# Substitutions in a minibinder against the lactose operon repressor

The target is the lactose operon repressor from Actinomycetes, possibly a single domain of it. The site centres on a helix with exposed hydrophobic side chains, bordered by polar loops and the N-terminal strand.

Target sequence: MVDTDQVGGAAAAVRHLLGLGHRTVWHLAGPEQSFAAQRRADTWREVLGEAGCPIPPMLRGDWSADSGYRAGLRLAEEPECSAVFAANDQMALGLLRALHEKGRAVPEDVSVVGFDDISESGSFLPPLTTVHQDFAEVGRLLVEGVLRQLRTRSAERGTTLVPARLVERSSTGPPPDSPGTR

Starting binder, 71 residues: SEEEELLREAGAEFFAKAMRERKLDGDEFLKRAEDKLKKKLEEKGLYNEGSDEKIERIAEALQKTYARLAQ

This is the structural model for those sequences.
């Protein structure tokens, strides 16, 4: 089996935000039934726990930009929310729209990190800091595995993890000092 | 082999595009993956009787992973 390193990728996203000085990180999770969404949410919770950070209540979407928008309207009402890890880029897109409509500047008031690095993510406003999944490498390893199994006529066991990496763009920055300091 | 290298390249390209766009359901993915792989071999004159098993197995593996990762 071949997969992206979901734990490593999610950890990189959360640690990036903590490393910028945010007190904690909110998570906009994918749907509960998703394996990838579960791994990313578990990793978010684990990294915050290890860092001694408070763990905010988690929000969920269904991967769609519309669900990210709806969750974003709720997050915009949280004055303590300065950083959000969105479980995919499409939900991050909806989140960005909601924050914009509610007057929360990204990254100045709220930092946002996505996941996937879809082709459009560098064209979001602002360009999205996100986790790159190397889908071509995943596909290549899957094909090679099948061809190898056909040659050897044996089933292969185990999981190959393709590294994920953070792609820093413009949607993350240090936390705001204070609402009253302009 | 040349056939297998072509299958690797076409399969990787198809999977990456499908994952970036996330527009295909499982049946559409499977059909288009098989069609893409077969067409690629035919264009190079490499499609043969043994190719169908490889194409079917590759498309199935890609589709299962697509369904798991896209959900």
């Amino acid at each position: 089996m071949v997969d992206t390193d979901q734990v490593g990728g999610a950890a990189a996203a959360v640690r990036h935000l903590l490393g910028l000085g945010h007190r904690t990180v909110w998570h906009l999770a994918g749907p509960e039934q998703s394996f990838a969404a579960q791994r990313r949410a578990d990793t978010w919770r684990e990294v915050l726990g290890e860092a001694g950070c408070p763990i905010p209540p988690m929000l969920r979407g269904d991967w769609s930009a519309d669900s990210g928008y709806r969750a974003g309207l709720r997050l915009a009402e949280e004055p303590e929310c300065s950083a959000v890890f969105a479980a995919n880029d499409q939900m991050a897109l909806g989140l960005l729209r909601a924050l914009h409509e509610k007057g929360r500047a990204v990254p100045e008031d709220v930092s946002v990190v996505g996941f996937d690095d879809i082709s459009e993510s560098g064209s979001f406003l602002p360009p999205l800091t996100t986790v790159h999944q190397d889908f071509a490498e995943v596909g290549r390893l899957l094909v090679e595995g099948v061809l190898r199994q056909l040659r050897t006529r044996s089933a292969e066991r185990g999981t190959t993890l393709v590294p994920a990496r953070l792609v820093e763009r413009s949607s993350t920055g240090p936390p705001p000092d204070s609402p009253g300091t302009r | 082999s040349e056939e297998e290298e072509l299958l690797r390249e076409a399969g990787a390209e198809f999977f990456a595009k499908a994952m970036r766009e996330r527009k295909l359901d499982g049946d559409e993915f499977l059909k288009r993956a098989e069609d893409k792989l077969k067409k690629k071999l035919e264009e190079k004159g490499l499609y043969n009787e043994g190719s169908d098993e490889k194409i079917e197995r590759i498309a199935e593996a890609l589709q299962k992973t697509y369904a798991r990762l896209a959900q």

Binder helices 1 and 3 lie against the target stretch from F135 to L150. All structures and binding changes reported here are computational predictions, not experimental observations. Each mutant is made from and compared with the template, the best design so far. Substitutions always refer to the binder.

## 1. A70V

For A70V, predicted binding remains about that of the template. Alanine, at the end of helix 3, only grazes target W63, and the bulkier valine finds no stable partner. The starting design remains the template.

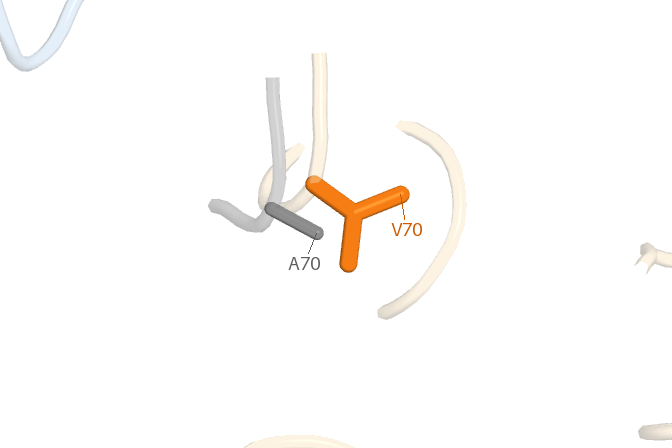
A70V, with no target residue near enough to draw; close-ups show old side chains in gray, new ones in orange and target residues in blue. In every panel, a dashed line is a polar contact in that particular model; some don't hold up in repeat predictions, and the text doesn't count them.

## 2. R68N

Binding is examined for R68N, and the predicted result is near parity with the template. In helix 3, arginine touches target M1, hydrogen-bonds to the V2 backbone and forms a salt bridge with D3. The shorter, neutral asparagine merely brushes M1, so these interactions appear dispensable in this template.

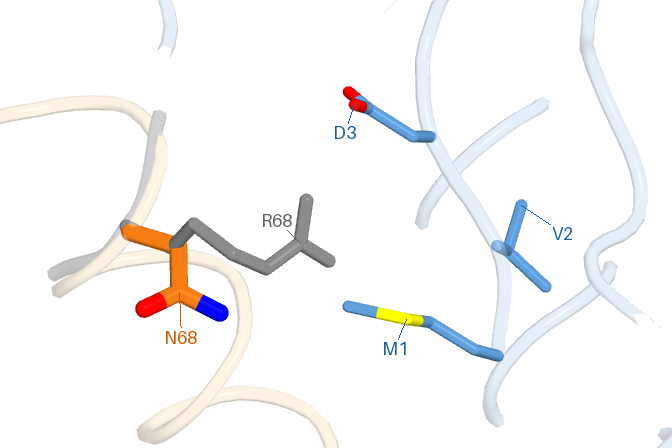
R68N with target M1, V2 and D3.

## 3. R22E

With R22E, the binder is expected to bind about as tightly. Charge reversal in the loop after helix 1 removes the salt bridge to target D116 and leaves no steady contact. A new bridge between binder E53 and target R153 may compensate.

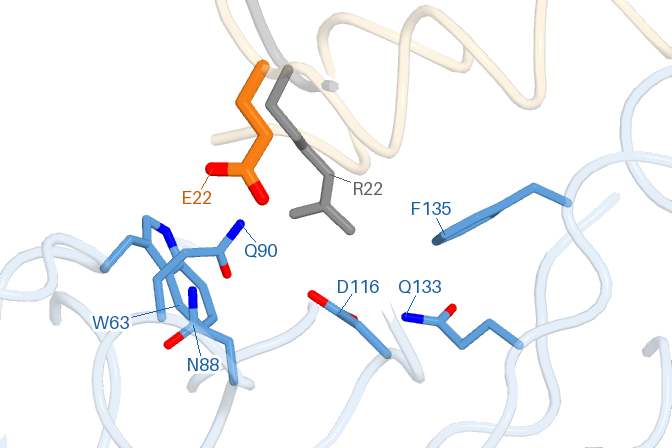
R22E with target W63, Q90, D116 and nearby residues.

## 4. E53K/R57I/T65R

Versus the template, E53K/R57I/T65R is predicted to bind about equally well. In helix 3, K53 loses contact with target L150, while I57 trades a hydrogen bond to target Q149 for nonpolar contact with V146. The long R65 retains target L142 and reaches M1 and the V2 backbone. Binder K54 leaves target L147 and L150, so gains and losses may cancel.

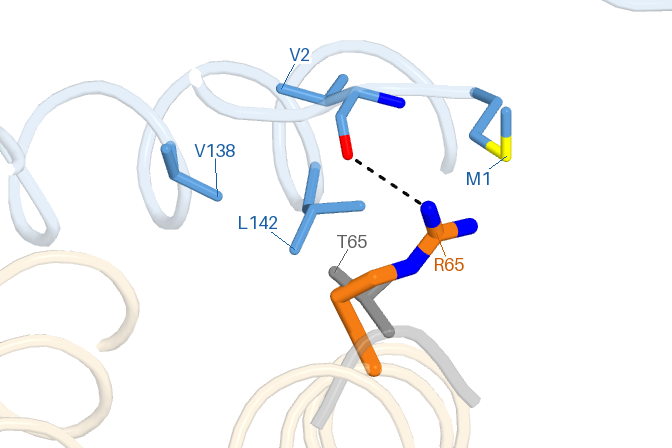
T65R with target M1, V2, V138 and L142.

## 5. L7Q/A16K/R57N

For L7Q/A16K/R57N, computed binding is essentially unchanged. In helix 1, position 7 is marginal as either leucine or glutamine, and K16 rests against target F135 and A136 as alanine does. N57 keeps target L150 but drops the Q149 hydrogen bond, again suggesting that this bond is expendable.

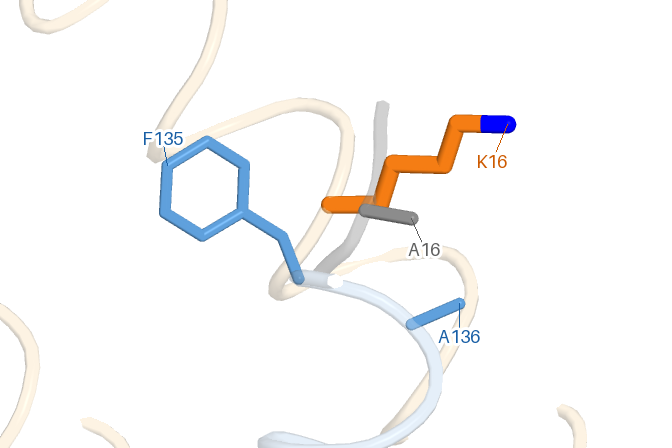
A16K with target F135 and A136.

## 6. K54Y/R57N/A70V

The K54Y/R57N/A70V mutant is predicted to be roughly on par with the template. Tyrosine covers target L147 and L150 as lysine does, presumably with its ring replacing the aliphatic stem. N57 and V70 behave as before, while binder I58 loses target L147 and binder E53 pairs with target R153.

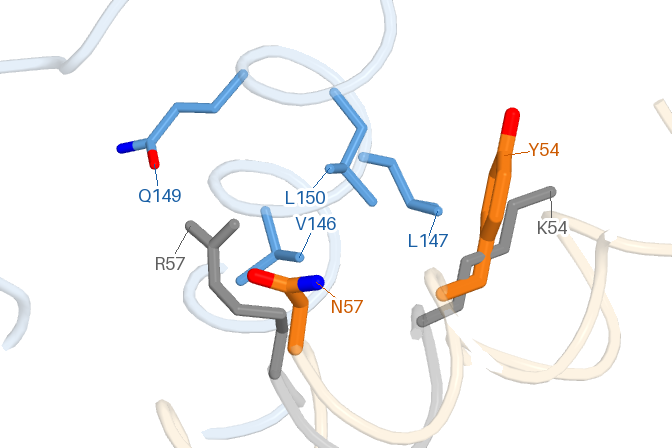
R57N and K54Y with target V146, L147, Q149 and L150.

## 7. E4R/R20K/I58T

With E4R/R20K/I58T, the binder is expected to hold about as firmly. In helix 1, R4 keeps target L147 but forfeits the R151 salt bridge, and K20 settles against target F135, which arginine only skims. The smaller, more polar T58 retains target V143 but loses V146 and L147. New packing of binder L7 against target L147 may offset this. None of the substitutions so far is carried forward.

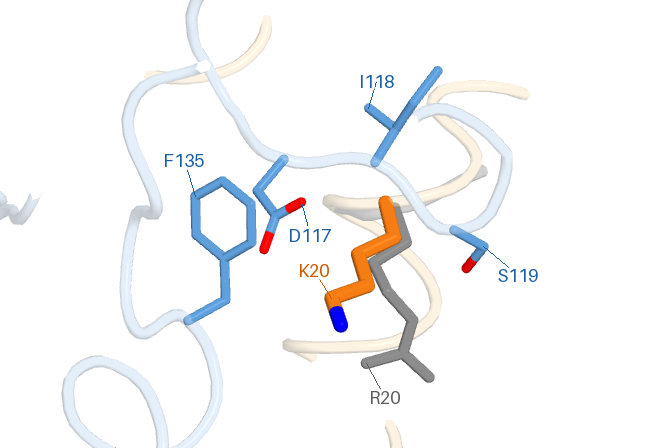
R20K with target D117, I118, S119 and F135.

## 8. M19T

Versus the template, M19T is predicted to bind better. Both residues contact target F135 from late in helix 1, and the differences lie nearby. The backbone of binder R20 gains a hydrogen bond to target Q90, and binder R22 meets target W63, although it also nears the like-charged R40. Binder R57 and R68 lose their hydrogen bonds to target Q149 and V2, respectively.

The shorter threonine plausibly lets this end of the helix seat more closely. M19T becomes the template.

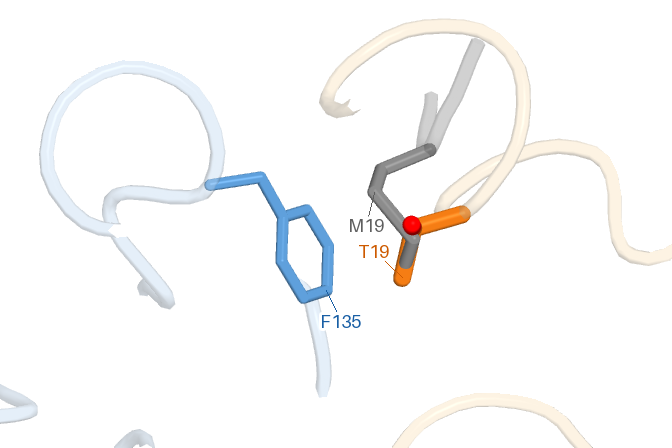
M19T with target F135.

## 9. R8I/K39R/R57K

For R8I/K39R/R57K, predicted binding stays about level with the new template. In helix 1, R8 touches target R140 and V143; isoleucine adds E144 and L147, and binder A12 gains target G139. Binder position 39, in helix 2, has no lasting contact as either residue, and K57 keeps target L150. The broader packing brings no evident benefit.

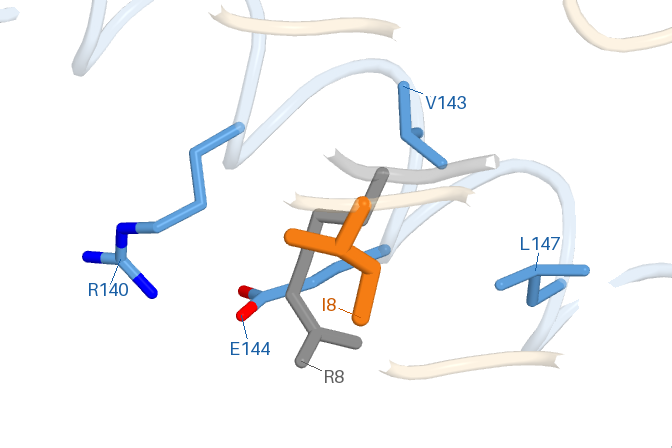
R8I with target R140, V143, E144 and L147.

## 10. R57K

R57K is examined alone, and the computed result is approximate parity in binding. Arginine lies against target L150, whereas lysine only brushes V146 and L150. This position seems to contribute little.

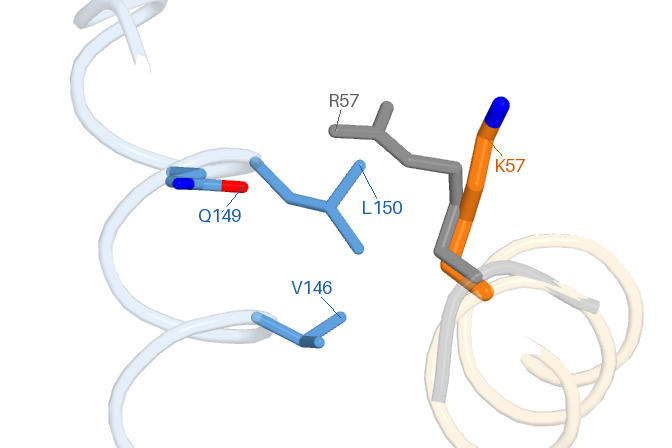
R57K with target V146, Q149 and L150.

## 11. R8I

With R8I alone, the binder is expected to bind about as tightly. Isoleucine again extends the contacts to target E144 and L147, and binder A12 reaches target G139. A branched hydrocarbon suits this largely nonpolar patch but is not enough by itself. The M19T template stands.

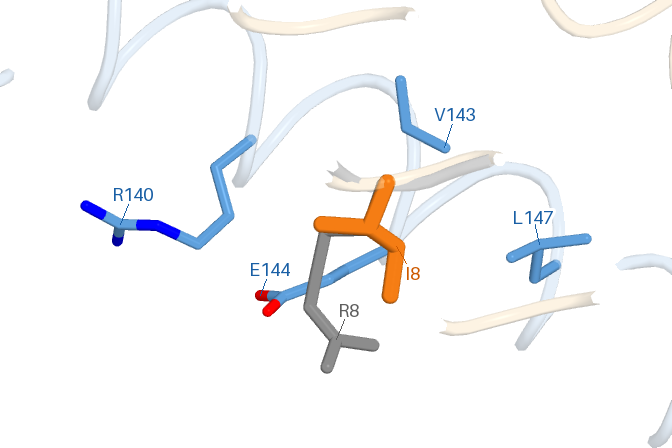
R8I with target R140, V143, E144 and L147.

## 12. R68M

Versus the template, R68M is predicted to bind worse. Here arginine contacts target M1 and F35, pairs with D3 and makes a backbone hydrogen bond with A36, despite lying near target R39. Uncharged methionine keeps only F35. Since R68N is tolerated in the starting design, the cost may reflect arginine's broader role in the M19T template, or a poor fit of methionine. R68 is retained.

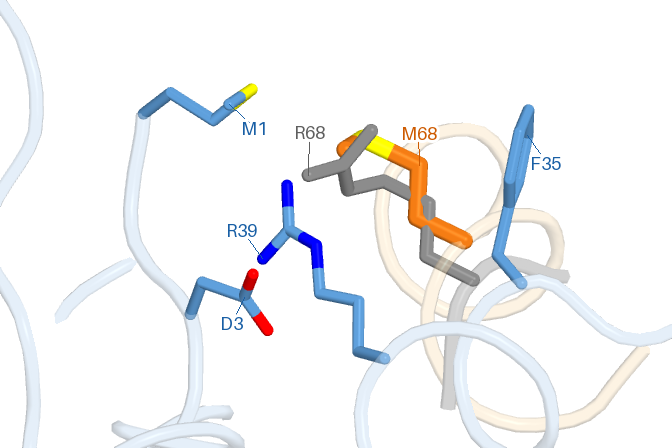
R68M with target M1, D3, F35 and R39.

## 13. A12G/T19M/K54I

For A12G/T19M/K54I, predicted binding deteriorates relative to the template. Glycine, which lacks alanine's methyl group and tends to loosen helices, only skims target A136 and R140. I54 keeps target L150 but loses L147. Methionine returns to target F135, and binder R20 loses both that contact and its Q90 hydrogen bond. This fits a reversal of the M19T gain, though any of the substitutions could contribute. None is kept.

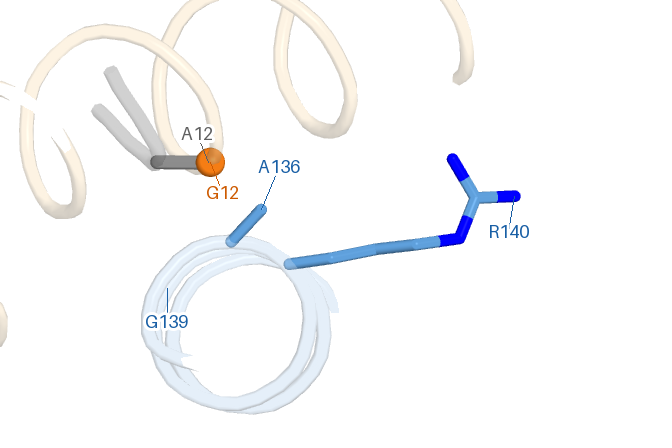
A12G with target A136, G139 and R140.

## 14. R22H/A61Y/L69K

The R22H/A61Y/L69K mutant shows a predicted loss of binding relative to the template. H22 gives up packing against target W63 and the D116 salt bridge. In helix 3, Y61 firms up alanine's faint contacts with target L142 and V146, while K69 keeps target F135 and adds a D3 salt bridge and a Q133 hydrogen bond.

However, binder R68 loses target D3 and F35, and binder R20 loses its bond to target Q90. The new lysine may compete with R68 for D3, but the cause is not isolated. The template stays.

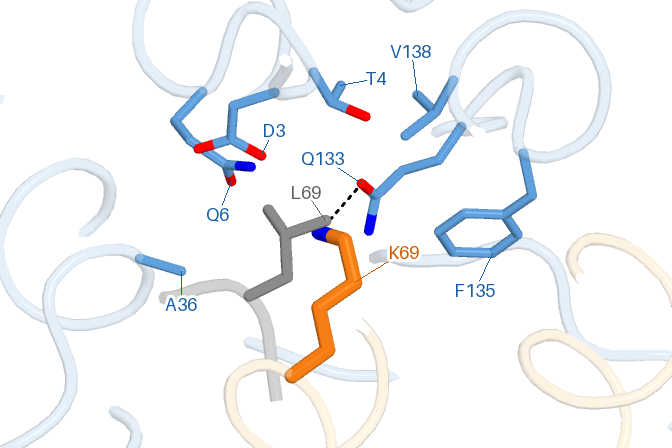
L69K with target D3, Q133, F135 and nearby residues.

## 15. E4D/R8I/R20A

With E4D/R8I/R20A, the binder is expected to bind more tightly. The shorter D4 keeps target L147 without the R151 salt bridge, and I8 spans target R140, V143, E144 and L147. A20 sheds target I118 but preserves F135 and the Q90 hydrogen bond, which needs only the backbone. Binder A12 and L62 gain target G139 and V143, respectively.

Smaller side chains may let helix 1 fit more snugly. Because R8I alone makes little difference, the gain probably needs E4D, R20A or a combination. All three substitutions are carried forward.

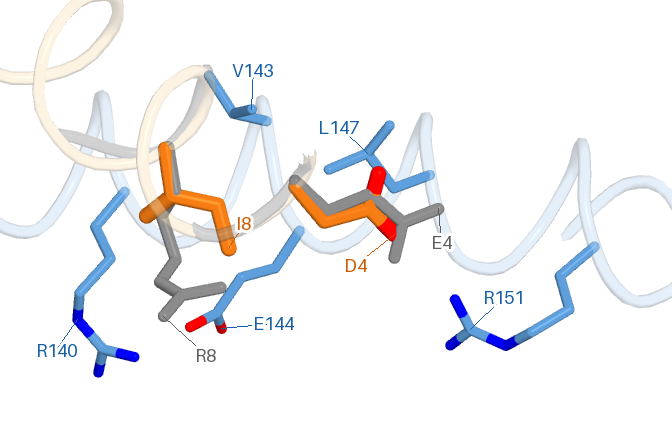
R8I and E4D with target R140, V143, E144, L147 and R151.

## Final design and preferences of the site

The best design, E4D/R8I/M19T/R20A, is predicted to bind far better than the starting binder, with a confidently modelled interface.

Final sequence: SEEDELLIEAGAEFFAKATAERKLDGDEFLKRAEDKLKKKLEEKGLYNEGSDEKIERIAEALQKTYARLAQ

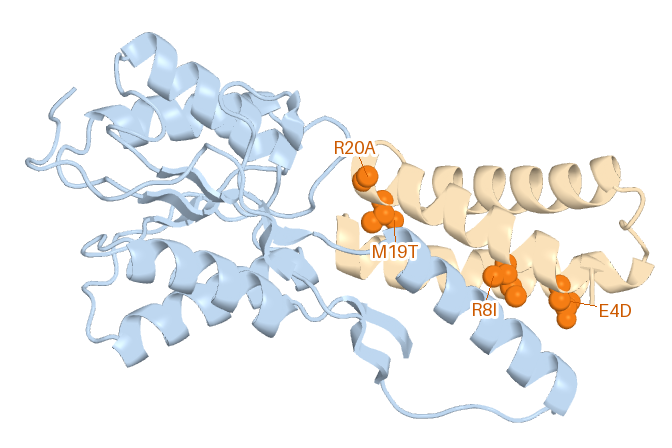
The final complex, with the target in pale blue, the binder in pale orange and side chains that differ from the start as orange spheres.

The predictions favor largely nonpolar coverage of the target helix from F135 to L150. Binder I8, A12, F15 and A16 supply it from helix 1, and I58, L62, T65, L69 and the stem of K54 from helix 3, although F15 and L62 are never varied. The clearest preference is for compact threonine over methionine at binder position 19, beside target F135. Alanine suffices at position 20, whose backbone bonds to target Q90.

At the polar rim, the predictions favor keeping binder R68 near target D3 and F35 once T19 is present. Binder R22 pairs with target D116 but is replaceable in the starting design. Binder position 57 tolerates varied side chains, and bonds to target Q149 and R151 appear unnecessary. The computed losses argue against R68M and the combinations A12G/T19M/K54I and R22H/A61Y/L69K, each of which weakens contacts around target F135, Q90 or D3.